Nanobody substitutions against a Mesorhizobium DUF768 protein

The target is a DUF768 domain-containing protein from an unclassified Mesorhizobium.

Target sequence: MTLREKVFENLQHAKENGDFEPGGFLHGETVEQLADDMVAYAADVEDEDPKDLIPHIQAWLDQEGIQIK

Starting nanobody, numbered sequentially along the chain: QVQLVESGGGLVQAGGSLRLSCAASGSTFPLNLMGWYRQAPGKQRDFLAVIRWGGSTNYADSVKGRFTISRDNAKNTAYLQMNSLKVEDTAVYYCAAVQYFRDYRHYWGQGTQVTVSS

Folding the sequences together gives this model.
Amino acid sequence: MTLREKVFENLQHAKENGDFEPGGFLHGETVEQLADDMVAYAADVEDEDPKDLIPHIQAWLDQEGIQIK
Amino acid sequence: QVQLVESGGGLVQAGGSLRLSCAASGSTFPLNLMGWYRQAPGKQRDFLAVIRWGGSTNYADSVKGRFTISRDNAKNTAYLQMNSLKVEDTAVYYCAAVQYFRDYRHYWGQGTQVTVSS
């Protein structure tokens, strides 16, 4: 499983646990903050820049119907 | 295995202040998010505040301006400063944390009672 695949698996789990809903941990984040949260340690280990994931994370949010800042 | 232990709860008069602490142990990696929830008897658990590893925060409208969350990453500890306490703030206060590194994990403390008397 690639690092990028793991990040999106974690995003799916966060959705399933209600983290994006009002009162959830990720409610009120910008897509930039979300990218940082999901890849901070992975980027350090895998040399991946969180900004490269932002368009992909935004596309996933749009696909799932998730509204954030 | 990560354990969260809350402290600082107790009895306080309305208008008073309390500071809660949440010490995390057993993690070799920083916890991405740490936060506070509360639950009064017969009610659902309510979100209060979250602080991210980088220091940015978000608050529930009901506590904005009265409660402040902070964290000390070196101690792996989060704090909740509660000012201008009201009787309706009476609840069990739970620390929570989320780790997104490699595996998605939620952690919860056992809770600390806060009782605000008039």

Every structure and binding effect described here is computed, and none is measured.

The first candidate is R102->S, in the binder's CDR3. Predicted affinity: no departure from the starting design. Neither version has a reliable placement on the target, so there are no contacts to compare, and the start remains the running best.

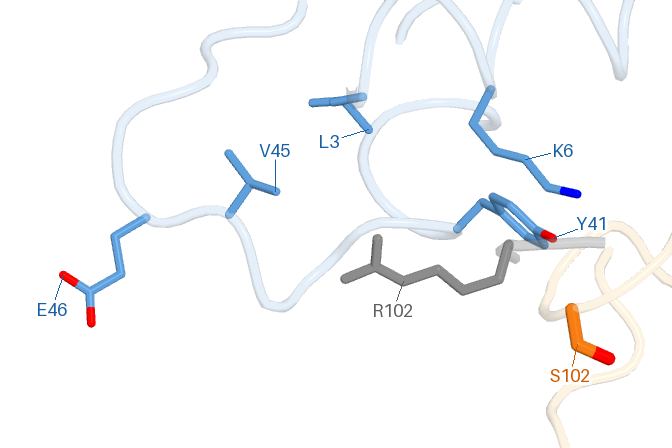
R102->S near target K6 and Y41, with the old side chain gray, the new one orange and target residues blue. Dashes in these pictures mark polar contacts in a single prediction; the description keeps to bonds found in a majority of the models.

Next comes R52->N, in CDR2. According to the prediction, this variant binds better than the running best. The nanobody now settles into a credible pose, with its N52 hydrogen bonding to target D37. Arginine might seem the natural partner for an aspartate, but a short, neutral amide probably fits the space better. R52->N is carried forward.

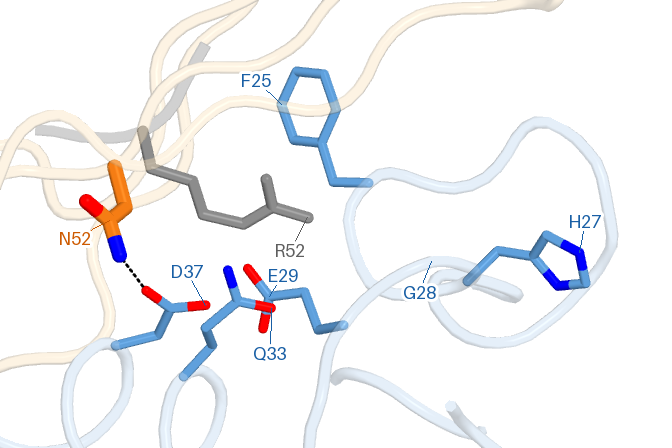
R52->N with target E29, Q33 and D37.

With Y100->F, in CDR3, computed affinity seems about the same as the running best's. The phenylalanine keeps the backbone hydrogen bond to target N10 and still rests against target D37 and M38, though it gives up packing on N10 and L26. The hydroxyl appears dispensable here. Without a gain, the tyrosine stays.

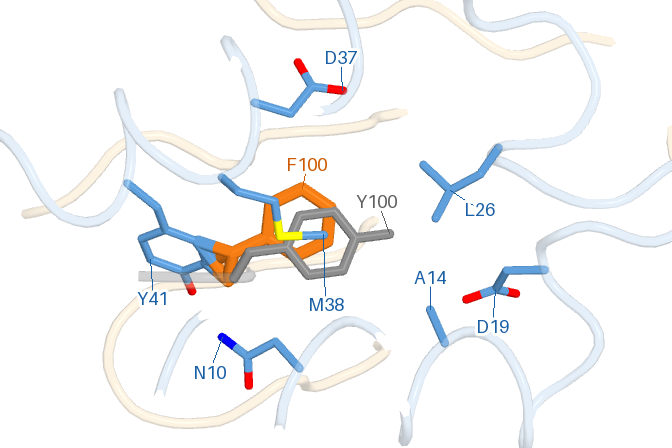
Y100->F with target N10, L26, D37 and M38.

The following candidate is N58->D/Y100->F. Predicted affinity: a decline from the running best. No dependable pose remains. Since Y100->F alone is neutral, the comparison points to N58->D in CDR2. The asparagine only grazes target G28, E29 and Q33, but a negative charge placed near that glutamate may be repelled.

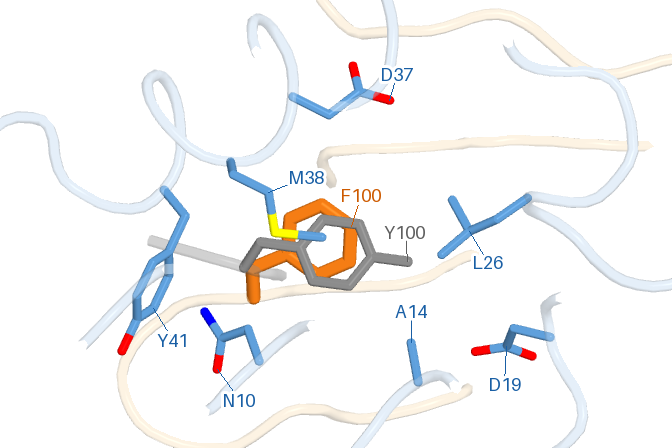
Y100->F with target N10, D37 and M38.

For L33->N/G54->T/F101->P, the prediction is weaker binding than the running best's. The pose becomes uncertain. In the running best, CDR1 residue L33 lies against target F25 and D37, while binder G54 and F101 just brush target Y41 and N10, respectively. A polar amide may be a poor partner for the F25 ring, but replacing a glycine or adding a proline could also reshape the loops.

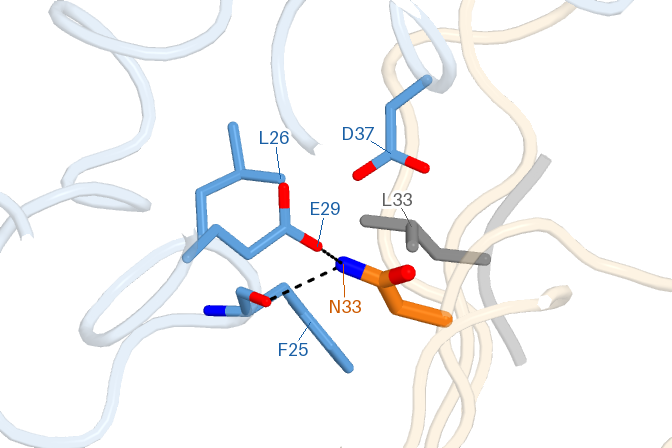
L33->N with target F25, L26 and D37.

With Y100->R alone, modelled affinity appears far lower than the running best's. The tyrosine lies among target N10, L26, D37 and M38, whereas the arginine variant cannot be placed with confidence. Given that phenylalanine is tolerated, this partly hydrophobic site probably favors a ring over a flexible, charged chain.

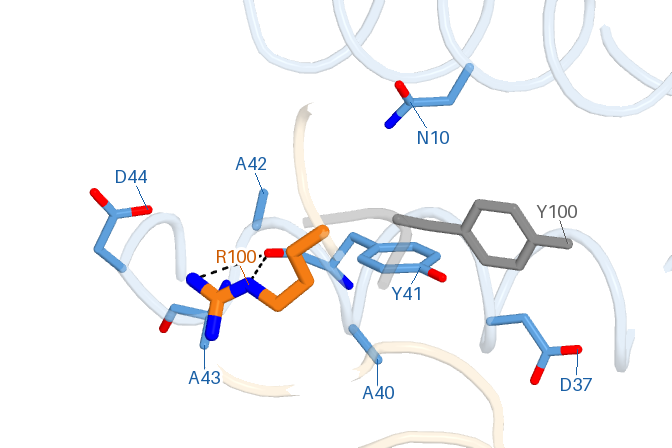
Y100->R with target N10, D37 and Y41.

Next is L33->F/V50->P/Y104->I. Predicted affinity: a decline from the running best. Again there is no trustworthy pose. Binder L33 and V50 both meet target F25 in the running best, and CDR3 residue Y104 lies along target H13, A14 and N17, hydrogen bonding to N17 and D19. Isoleucine cannot make side-chain hydrogen bonds, but the larger ring or the proline could be just as costly.

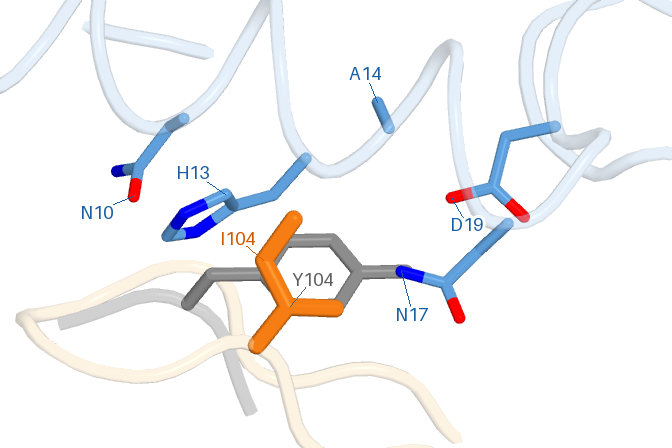
Y104->I with target H13, A14, N17 and D19.

According to the prediction, W53->L/R102->D/H106->Q binds better than the running best. In CDR3, Q106 trades the histidine's hydrogen bond to target N17 for one to D19, and also packs against target F25. Binder L53 still touches target Y41, which now also meets binder F29 and the backbone of P30. Binder D102 keeps the backbone bond to target K6, and an acid plausibly suits that lysine better than arginine does. Some packing on target D37 and F25 is lost elsewhere. The gain belongs to the set, and all three substitutions are carried forward.

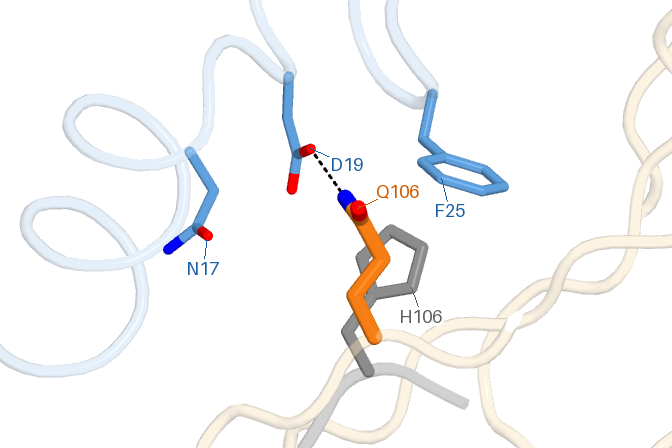
H106->Q with target N17, D19 and F25.

With N32->R/N58->H/D102->I, computed affinity looks far lower than the running best's. In CDR1, R32 packs against target D37 and Y41, which the asparagine hardly reaches. However, binder H58 lacks the asparagine's hydrogen bond to the target G28 backbone, and I102 keeps its backbone bond to target K6 without the complementary charge. Binder L53 also leaves target Y41, and Q106 loses its bond to target D19. The new packing apparently does not offset these losses.

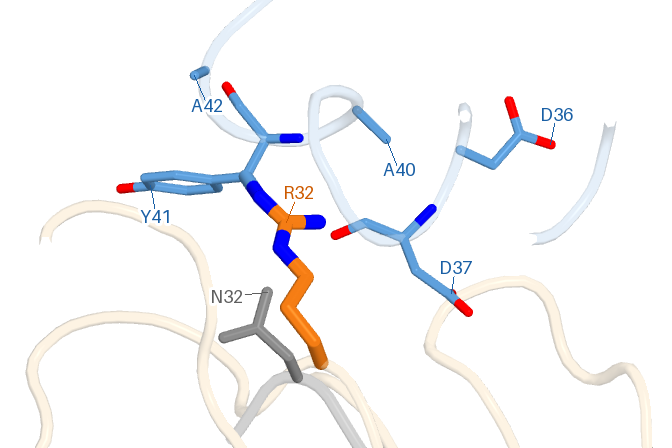
N32->R with target D37, A40 and Y41.

Then comes N32->E/S56->G/F101->I. Predicted affinity: a steep decline from the running best. The model finds no convincing pose. The glutamate would add negative charge near target D37, the isoleucine removes a ring that rests on target Y41, and the glycine replaces a serine that skims target Q33. Repulsion and lost aromatic packing are both plausible causes.

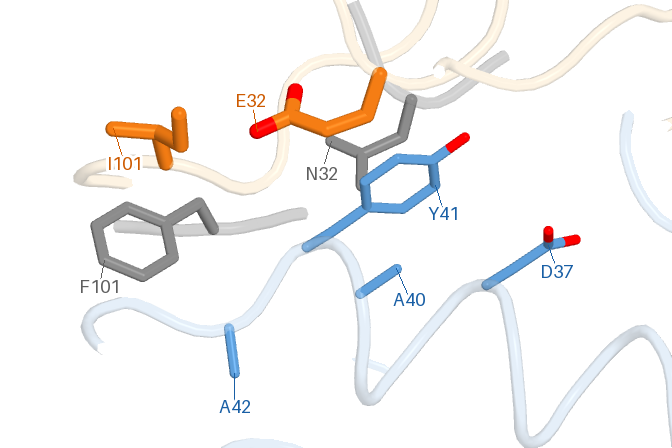
N32->E and F101->I with target D37, A40 and Y41.

The F101->Y/Y104->M variant is predicted to bind far worse than the running best. Binder Y101 meets target Y41 as the phenylalanine does. Binder M104, though, touches only target H13, giving up the tyrosine's packing on A14, N17 and D19 and its hydrogen bond to D19. The backbone bond from binder P30 to target Y41 also goes. The contacts suggest position 104 is the larger loss, although neither substitution is tested alone.

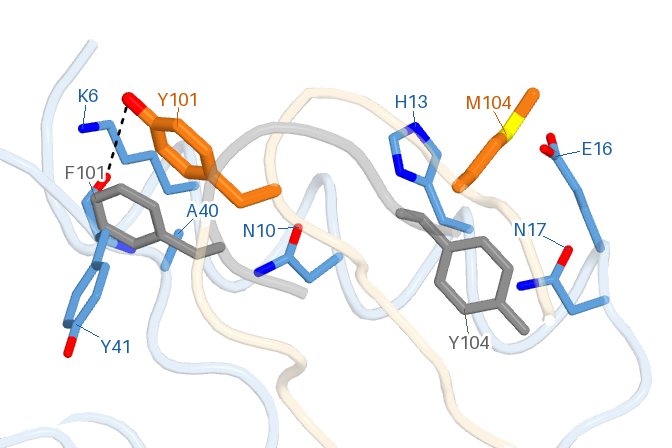
Y104->M and F101->Y with target H13, N17 and Y41.

With L53->D/Y100->F, modelled affinity appears far lower than the running best's. The CDR2 aspartate abandons the leucine's packing on target Y41 and merely grazes target A40. Binder F100 still lies on target N10 and M38 but cannot make the hydrogen bond that Y100 now forms with target D19. Binder P30 also loses its bond to target Y41. The earlier tolerance of Y100->F casts suspicion on putting a charge beside the Y41 ring, but that test used a different background.

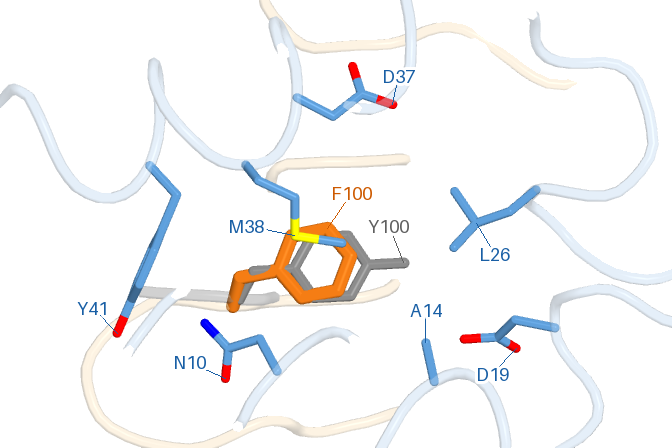
Y100->F with target N10, D19 and M38.

The next candidate is L33->I/D103->T. Predicted affinity: an improvement over the running best. Binder I33 covers target F25 and L26 just as leucine does, and position 103 remains peripheral, brushing target N10 instead of K6. The larger shifts are elsewhere: binder V50 returns to target F25 and binder F101 packs on target L3 and K6, while N58 leaves target G28. The substituted residues' own contacts do not explain the gain, which may come from a subtle reseating of the loops. Both substitutions are carried forward.

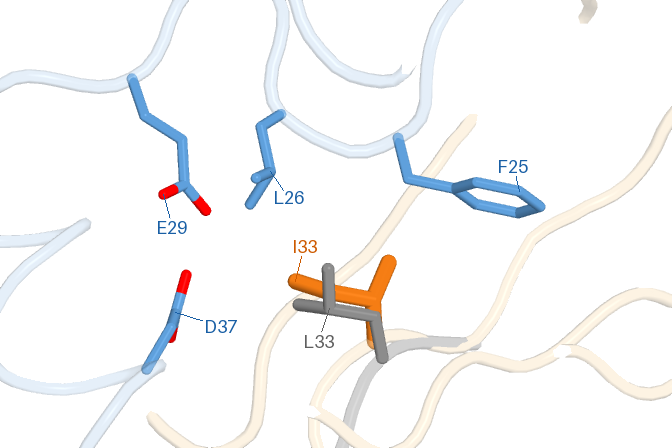
L33->I with target F25 and L26.

According to the prediction, Q99->G/Y100->F/F101->Y binds about as well as the running best. Binder position 99 has no lasting target contact either way. F100 loses the hydrogen bond to target D19 but keeps L26 and M38, and Y101 moves from target L3, K6 and A42 to Y41 and A43. Binder N52 switches its bond from target D37 to E29. This suggests that rings at 100 and 101 matter more than hydroxyls. The running best is unchanged.

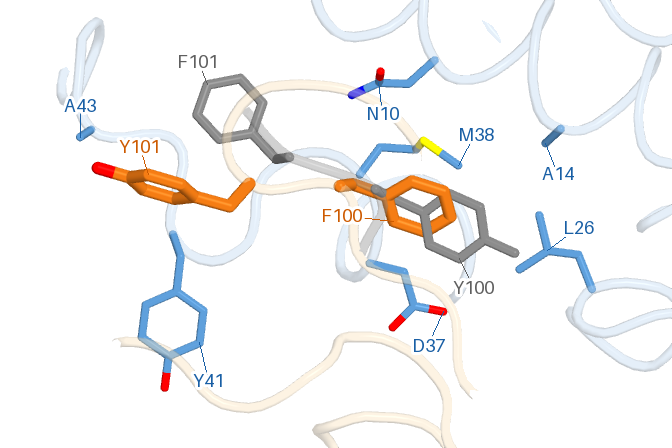
Y100->F and F101->Y with target L26, M38, Y41 and A43.

With Y100->R/F101->R/Y104->T, computed affinity seems far lower than the running best's. No reliable pose survives. These substitutions strip CDR3 of the rings that cover target L26 and M38, L3 and A42, and the stretch from H13 to D19. The result agrees with Y100->R alone, and the new positive charges may also be unwelcome near target K6.

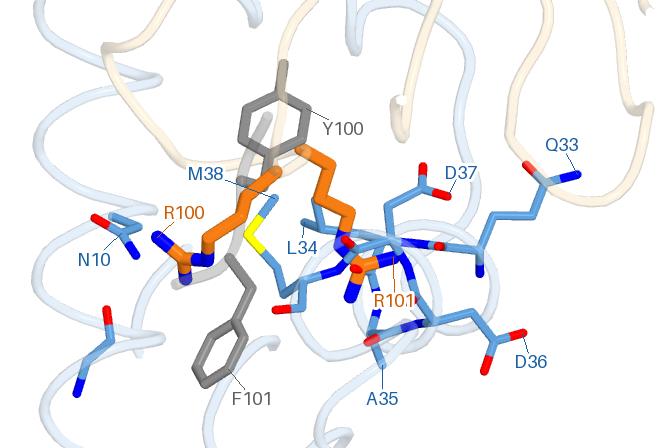
Y100->R and F101->R, laid onto the earlier design's pose, with target K6, N10, D37 and M38.

Next is P30->A/V50->F/N58->L. Predicted affinity: a decline from the running best. Binder A30 exchanges the proline's packing on target Y41 for a backbone hydrogen bond. Binder L58 touches target G28 but loses the asparagine's bond to the target H27 backbone. Binder F50 reaches target G24 as well as F25, while framework W108 loses contact with F25, perhaps because the bulkier ring crowds that site.

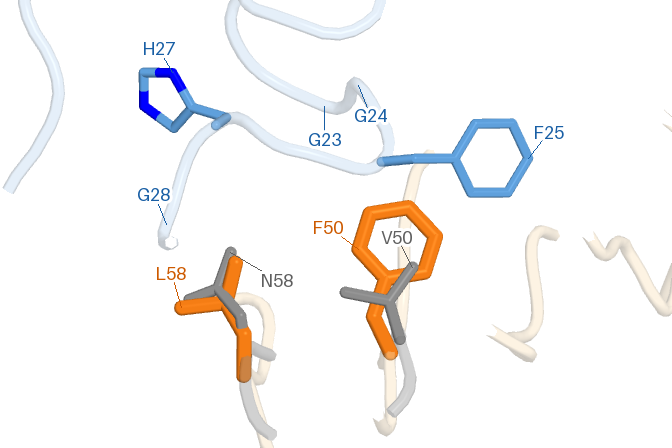
V50->F and N58->L with target G24, F25, H27 and G28.

The best design overall therefore carries L33->I/R52->N/W53->L/R102->D/D103->T/H106->Q. It is predicted to bind far better than the start, with moderate confidence in its interface.

Final sequence: QVQLVESGGGLVQAGGSLRLSCAASGSTFPLNIMGWYRQAPGKQRDFLAVINLGGSTNYADSVKGRFTISRDNAKNTAYLQMNSLKVEDTAVYYCAAVQYFDTYRQYWGQGTQVTVSS

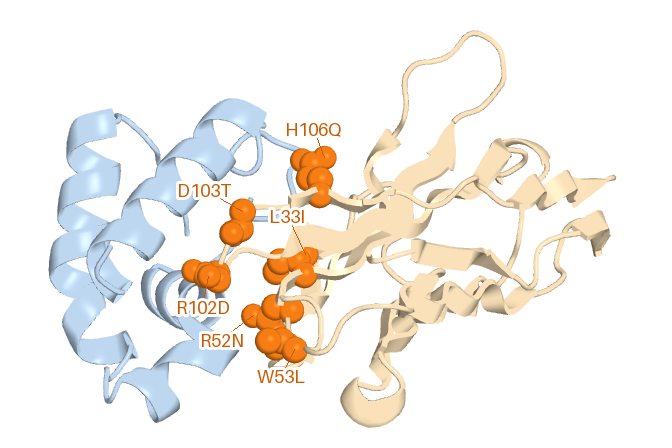
The whole final complex, with the target pale blue, the binder pale orange and side chains that differ from the start as orange spheres.

The predictions favor a binder that surrounds target F25 with mostly nonpolar surface, here from I33, V50, A96, V98 and Q106 together with framework Y37 and W108. In CDR3 they favor rings: tyrosine or phenylalanine at 100 against target L26 and M38, an aromatic at 101, and tyrosine at 104, lying along target H13 to N17 and hydrogen bonding to D19. Target Y41 is covered by binder F29 and P30.

Around this packing, the predictions favor short polar side chains. Binder N52, the only substitution shown to help by itself, bonds to target D37. Binder N32 and N58 bond to the target backbone, and D102 forms a salt bridge with target K6, while the CDR3 backbone bonds to target N10. The clearest things to avoid are arginine at binder position 100 and aspartate at 58. On the weaker evidence of combined substitutions, the predictions also disfavor acids at 32 or 53, proline or a bulky ring at 50, and removing the rings at 101 or 104.